# Mutating a nanobody against Cas2

The nanobody covers one face of a helix on the CRISPR-associated endoribonuclease Cas2 from Actinomycetota, together with the loop leading into it and the nearby N-terminus. Much of this surface is nonpolar. The structures and the effects of mutations all come from computation, and none has been measured experimentally.

Target sequence: MARRRYLLAYDIRDERRLRAVANCVEGYGHRMQYSVFICDLSPAELVFLRTDIDQLICHSEDSIMLIDLGSSDNPSGIVFLGRHQRLPDRGATII

Starting nanobody: QVQLVESGGGVVQAGGSLRLSCAASGSNIKDYIWAWYRQAPGNVRRLVAAIGPDGSDANYEDSVRGRFTISRDNAENTVSLQMNSLKPEDTAIYYCNVIKDDDDQGELTSSWGQGTQVTVSS

Numbering runs sequentially along each chain, not by an antibody scheme. At the start, binder Ile33 in CDR1, Leu47 in the framework, Ala50, Pro53 and Asn59 in CDR2, and Ile99 in CDR3 together cover target Pro43, Ala44, Glu45, Val47, Phe48 and Thr51. Binder Asp57 hydrogen-bonds to target Ser42 and the Ala44 backbone, while binder Asp54 rests against target Met1. Each candidate is built on, and compared with, the best design so far: the incumbent.

## Ile33Tyr + Asp57Asn

With Ile33Tyr + Asp57Asn, predicted binding is far weaker, and the starting design stays. The candidate cannot be placed reliably on Cas2. Aspartate is well suited to the exposed backbone amides at the start of a helix, where target Ala44 sits, and neutral asparagine may hold them less well. Tyrosine could also crowd target Pro43 and Val47, where isoleucine fits.

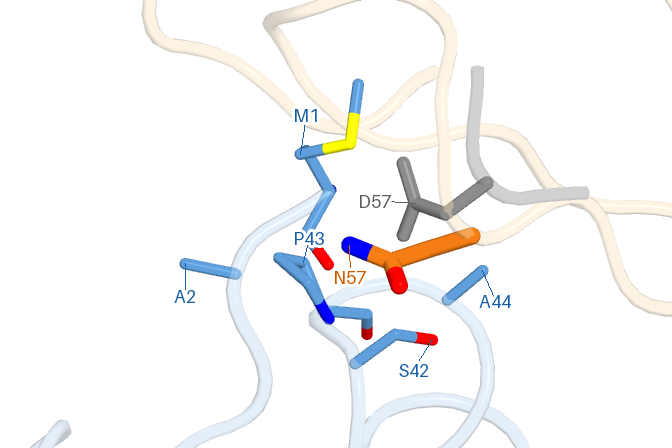
Asp57Asn, overlaid on the earlier pose, with the old side chain gray, the new one orange, and target residues including Ser42, Pro43 and Ala44 blue. Here and below, any dashes link polar atoms that lie close in one sampled model; the text follows the consensus of the predictions, so the two can differ.

## Ile33Val + Asn59Asp

Ile33Val + Asn59Asp leaves predicted affinity about the same and is not kept. The smaller valine still reaches target Pro43 and Val47. Aspartate retains asparagine's packing against target Ala44, Glu45 and Phe48, and although it brings a negative charge close to that glutamate, the pair shows no clear net cost.

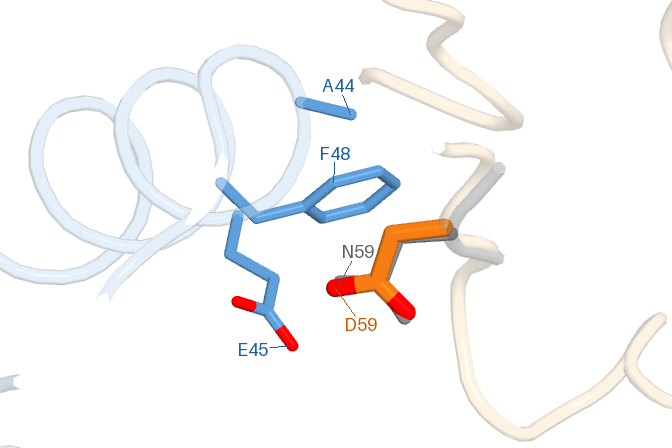
Asn59Asp beside target Ala44, Glu45 and Phe48.

## Ala50Arg + Gly52Thr

The Ala50Arg + Gly52Thr candidate is much less likely to bind, by the model, and is dropped. In the incumbent, the alanine sits against target Ala44 and Phe48, and the glycine grazes target Pro43 and Ala44. Enlarging both leaves no dependable binding geometry, suggesting that CDR2 lies too close to the helix for this much bulk.

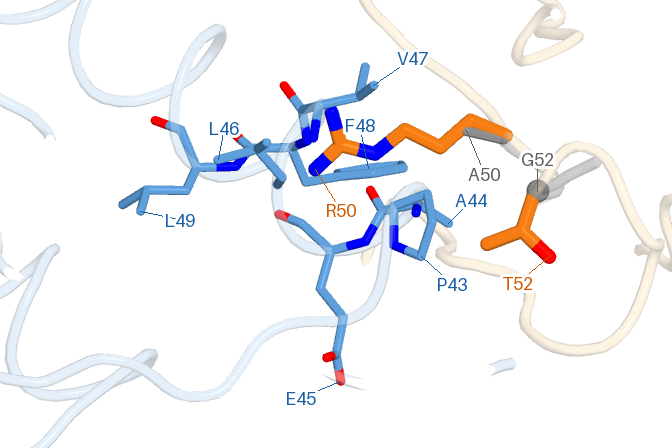
Ala50Arg + Gly52Thr, overlaid on the earlier pose, with target Pro43 through Leu49.

## Ile33Val + Asp103Phe

Predicted affinity increases with Ile33Val + Asp103Phe, which becomes the incumbent. Valine preserves the contacts with target Pro43 and Val47. In CDR3, the aspartate has no consistent partner, whereas phenylalanine lies against target Leu46 on the helix and Tyr6, Leu66 and Asp68 on the strands. Covering this largely hydrophobic patch is a plausible explanation, although neither mutation is tested alone.

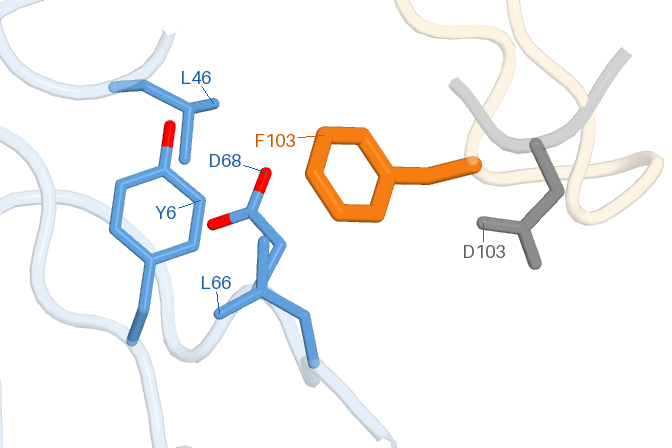
Asp103Phe with target Tyr6, Leu46, Leu66 and Asp68, the old binder overlaid on the new pose.

## Ala50Gly + Phe103Leu

Ala50Gly + Phe103Leu is predicted to bind more weakly, so the incumbent stands. Without the alanine methyl, binder position 50 only brushes target Ala44 and Phe48. Leucine keeps target Tyr6, Leu66 and Asp68 but loses Leu46, and binder Asp54 loses a hydrogen bond to the target Met1 backbone. Both mutations remove nonpolar volume, probably loosening the fit.

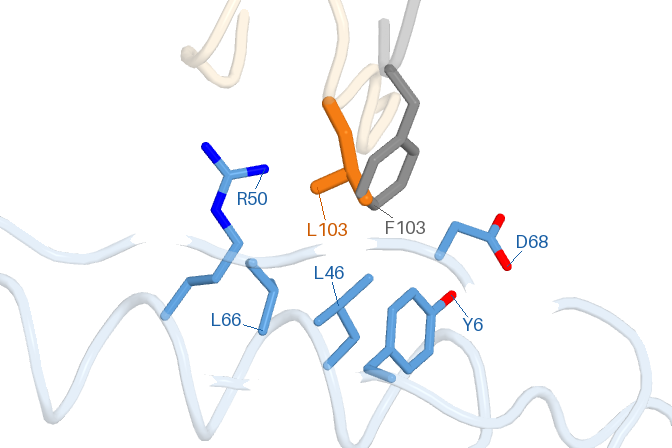
Phe103Leu among target Tyr6, Leu46, Arg50, Leu66 and Asp68.

## Asp57Val + Asn59Tyr

The modelled interface deteriorates sharply with Asp57Val + Asn59Tyr, and neither is retained. No trustworthy pose emerges, so any explanation rests on the old contacts. Valine's side chain cannot reproduce aspartate's hydrogen bonds to target Ser42 and Ala44, and tyrosine may be too large for asparagine's place against target Phe48.

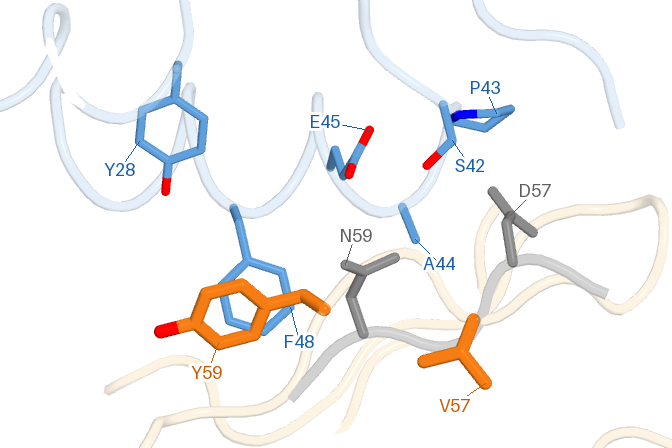
Asp57Val + Asn59Tyr, overlaid on the earlier pose, near target Ser42, Ala44, Glu45 and Phe48.

## Ala50Val + Leu108Val

Ala50Val + Leu108Val decreases predicted affinity and is set aside. Binder Val50 touches target Val47 as well as Ala44 and Phe48, while binder position 108 skims target Arg50 as before. Meanwhile, binder Asp54 loses both its packing and its hydrogen bond with target Met1. The branched side chain at binder position 50 may nudge CDR2 out of place despite adding a contact.

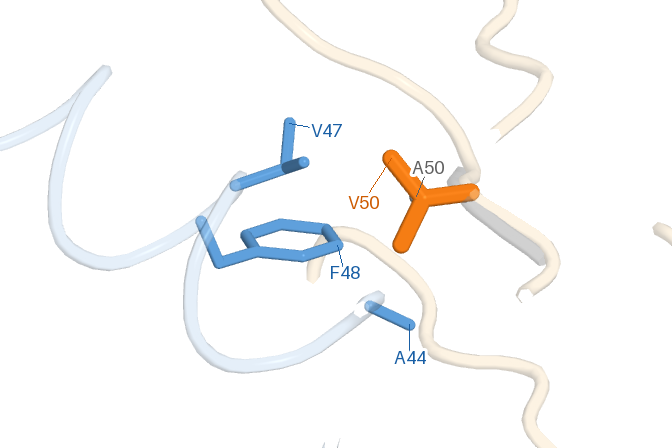
Ala50Val with target Ala44, Val47 and Phe48.

## Ser56Leu + Asn59Ala

Predicted binding is essentially unchanged by Ser56Leu + Asn59Ala, and the incumbent remains. Leucine gives up serine's hydrogen bond to the target Met1 backbone and finds no lasting replacement. Alanine keeps target Phe48 and adds Ala44, while binder Arg46 gains a hydrogen bond to target Gln55. These changes may offset one another, or each may matter little.

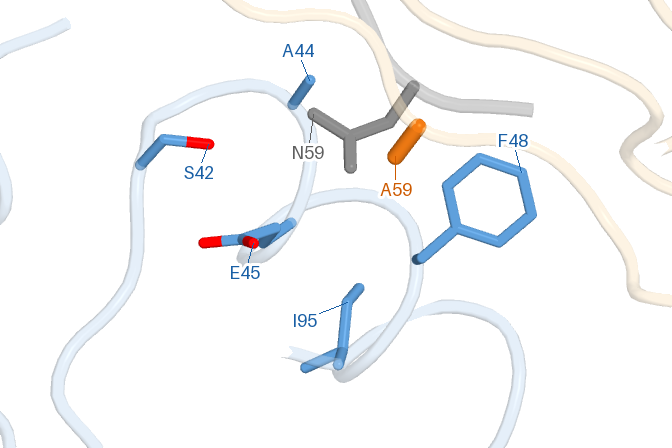
Asn59Ala near target Ser42, Ala44, Glu45 and Phe48.

## Asp57Met + Ile99Phe

Asp57Met + Ile99Phe makes the nanobody far less likely to bind, by the model, and is discarded. Its placement on Cas2 becomes uncertain. Methionine lacks the carboxylate that engages target Ser42 and Ala44, and phenylalanine may overfill isoleucine's space against target Val47. Each replacement of binder Asp57 has accompanied a large loss, though always alongside another mutation.

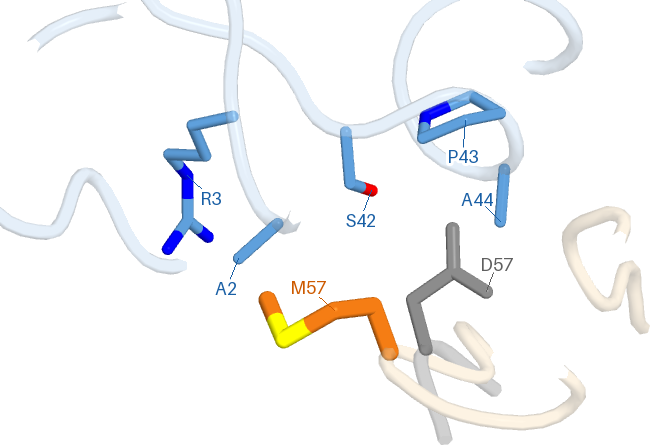
Asp57Met with target Ala2, Arg3, Ser42, Pro43 and Ala44.

## Ala58Thr + Gln105Arg

The candidate carrying Ala58Thr + Gln105Arg is predicted to bind more tightly and takes over as incumbent. Threonine in CDR2 makes a glancing contact with target Ala44 that alanine lacks, while neither glutamine nor arginine in CDR3 steadily touches Cas2. Binder Asp57 now packs against target Met1, whose backbone loses its hydrogen bond with binder Asp54. These small shifts do not explain the gain.

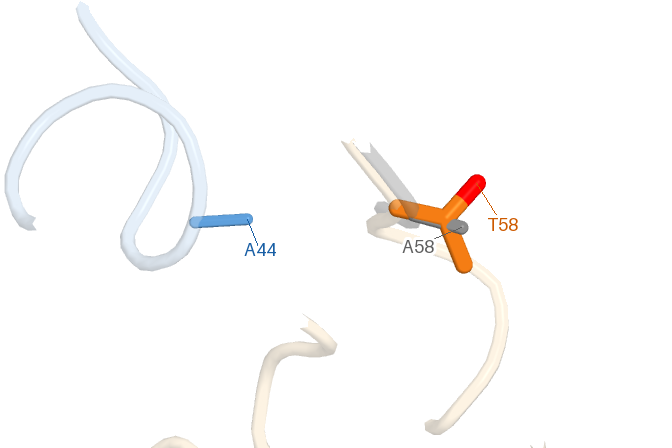
Ala58Thr beside target Ala44.

## Gly52Thr + Asn59Asp

Predicted affinity decreases steeply with Gly52Thr + Asn59Asp, so the incumbent holds. The model finds no convincing arrangement of the complex. Aspartate replaces an asparagine resting on target Phe48 and could repel nearby Glu45, but it was tolerated earlier. Gly52Thr now appears in two large losses, suggesting, without proving, that threonine cannot fit where glycine approaches target Pro43 and Ala44.

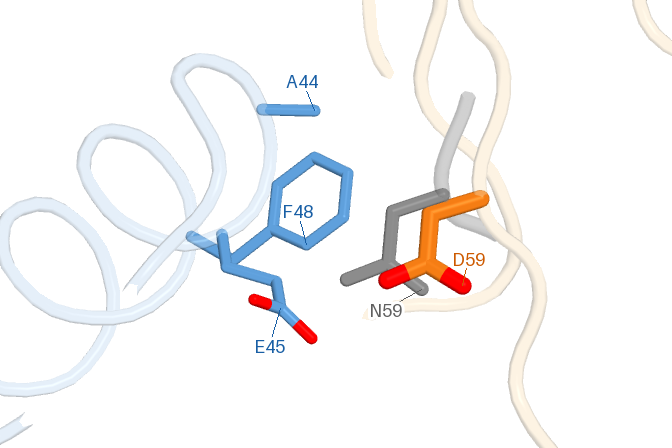
Asn59Asp with target Ala44, Glu45 and Phe48.

## Ile51Asn + Ile99Tyr

Ile51Asn + Ile99Tyr gives weaker predicted binding and is not carried forward. Binder position 51 still grazes target Ala44, tyrosine keeps the contact with target Val47, and binder Asn59 even picks up target Ala44. The contacts offer no clear cause. Asparagine might disturb the nanobody's own hydrophobic packing, or the aromatic ring might fit the helix less well.

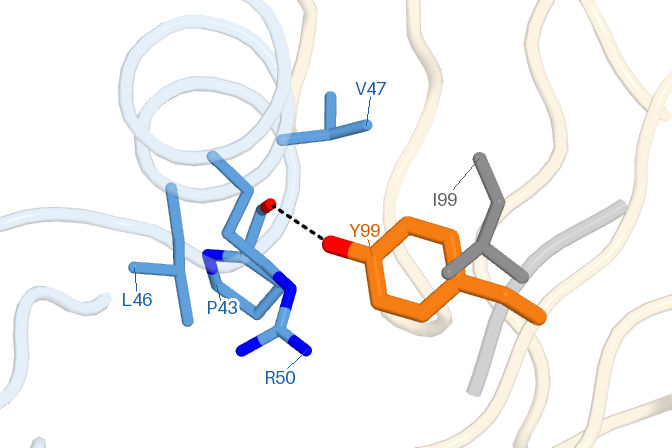
Ile99Tyr near target Pro43, Leu46, Val47 and Arg50.

## Asp101Ala + Leu108Tyr

With Asp101Ala + Leu108Tyr, predicted affinity holds roughly steady, and the incumbent is kept. Alanine removes the aspartate's salt bridge to target Arg50. Tyrosine lies against that arginine as leucine does, and binder Ile99 now reaches it too. Either the salt bridge contributes little or the altered packing compensates for it.

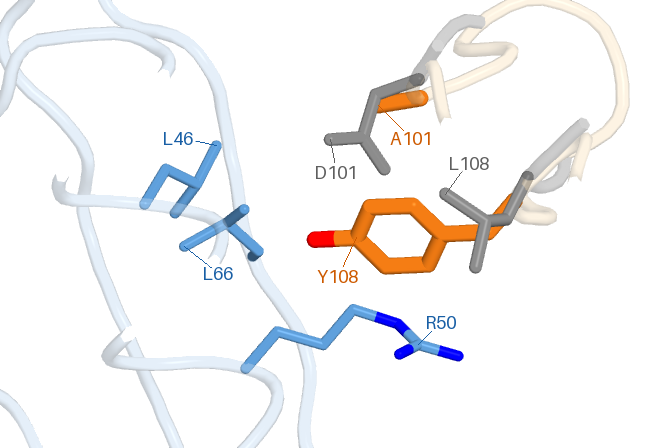
Asp101Ala + Leu108Tyr with target Leu46, Arg50 and Leu66.

## Asp101Met + Ser110Glu

The modelled interface improves with Asp101Met + Ser110Glu, and both pass into the incumbent. Methionine exchanges the salt bridge for packing against target Leu46 and Arg50. Glutamate, replacing a serine with no regular partner, restores a salt bridge to that arginine from elsewhere in CDR3. Binder Tyr37 also gains contact with target Thr51. The pair probably suits arginine's dual character, offering nonpolar cover for its stem and a countercharge for its tip.

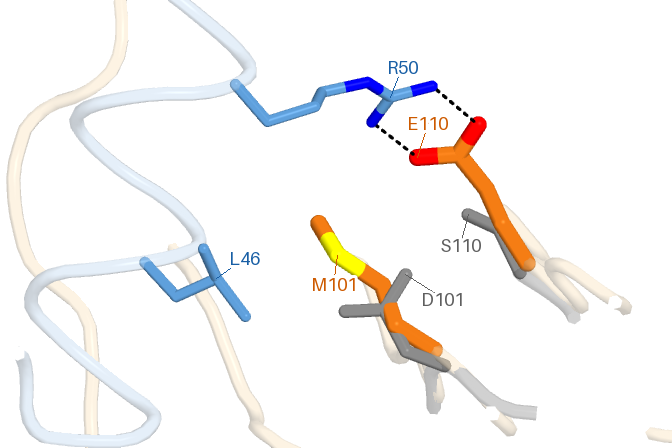
Asp101Met + Ser110Glu beside target Leu46 and Arg50.

## Thr58Tyr + Leu108Trp

Thr58Tyr + Leu108Trp is predicted to bind more weakly and is left behind. Tyrosine, like threonine, only brushes target Ala44. Tryptophan settles against target Leu46 and Arg50, where leucine merely skims the arginine, and binder Ile99 gains that arginine too. However, binder Met101 loses target Arg50, and binder Phe103 loses target Leu46. The large ring appears to compete with its neighbours for surface they already cover.

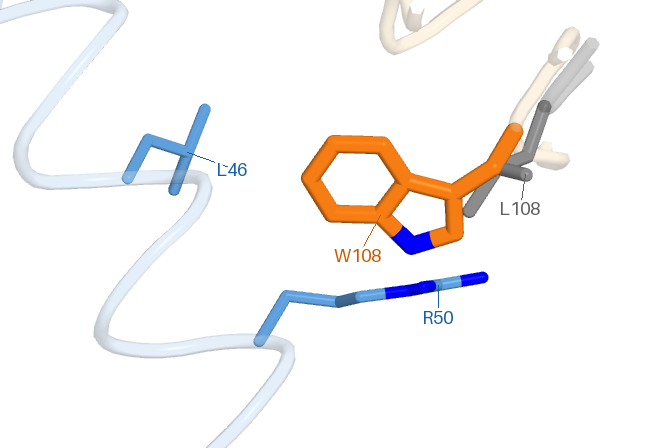
Leu108Trp with target Leu46 and Arg50.

## Ser56Ala + Asn59Asp

Ser56Ala + Asn59Asp makes no appreciable difference to predicted binding and is not adopted. Alanine loses serine's marginal contact with target Met1. Aspartate stays against target Phe48 and again sits close to the like-charged Glu45, suggesting that any repulsion there is modest.

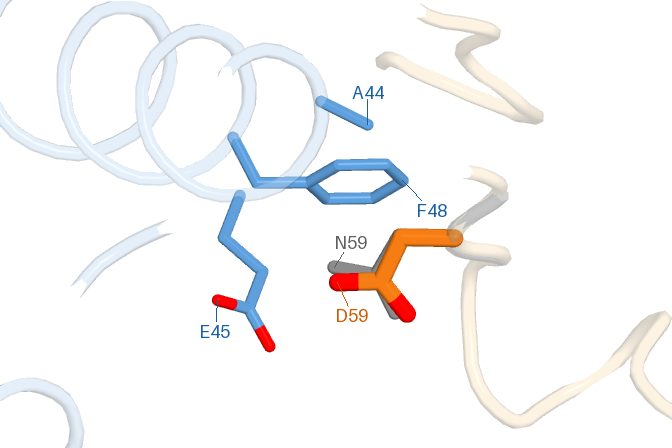
Asn59Asp near target Ala44, Glu45 and Phe48.

## The design with Ile33Val + Ala58Thr + Asp101Met + Asp103Phe + Gln105Arg + Ser110Glu

The best design overall carries these six mutations. Its predicted binding is far stronger than the starting nanobody's, and its interface is modelled with confidence.

Final sequence: QVQLVESGGGVVQAGGSLRLSCAASGSNIKDYVWAWYRQAPGNVRRLVAAIGPDGSDTNYEDSVRGRFTISRDNAENTVSLQMNSLKPEDTAIYYCNVIKMDFDRGELTESWGQGTQVTVSS

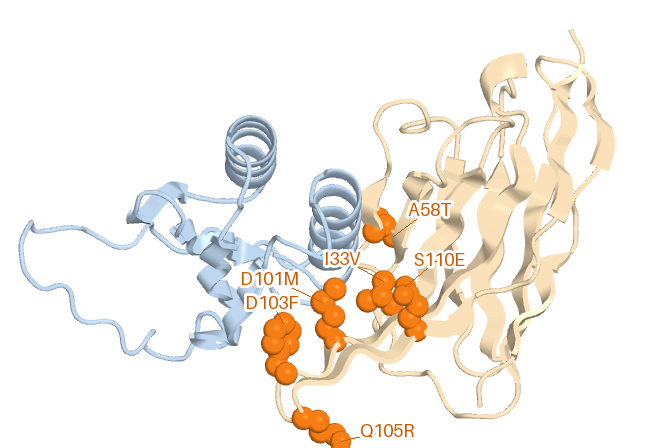
The final complex, with Cas2 pale blue, the nanobody pale orange, and side chains that differ from the start as orange spheres.

## What the predictions favor on this surface

Along the helix, the predictions favor close nonpolar packing, with binder Val33, Leu47, Ala50, Pro53 and Ile99 covering target Pro43, Ala44, Val47 and Phe48. Hydrogen bonds flank this patch. At one end, binder Asp57 engages target Ser42 and the Ala44 backbone. At the other, binder Tyr37 meets target Thr51, and the binder Arg45 backbone meets target Gln55.

In CDR3, the favored arrangement puts an aromatic Phe103 over target Tyr6, Leu46, Leu66 and Asp68. A flexible, hydrophobic binder Met101 covers target Leu46 and Arg50, and an acidic binder Glu110 pairs with that arginine.

The cautions are inferences from paired mutations. The predictions favor keeping binder Ala50, Gly52 and Asp57, and avoiding aromatics at binder position 99 or a tryptophan at 108, where tyrosine is tolerated. Binder positions 56 and 59 seem more forgiving, although the evidence at 59 supports only small side chains. Added bulk looks most useful where it reaches uncovered hydrophobic surface without displacing its neighbours.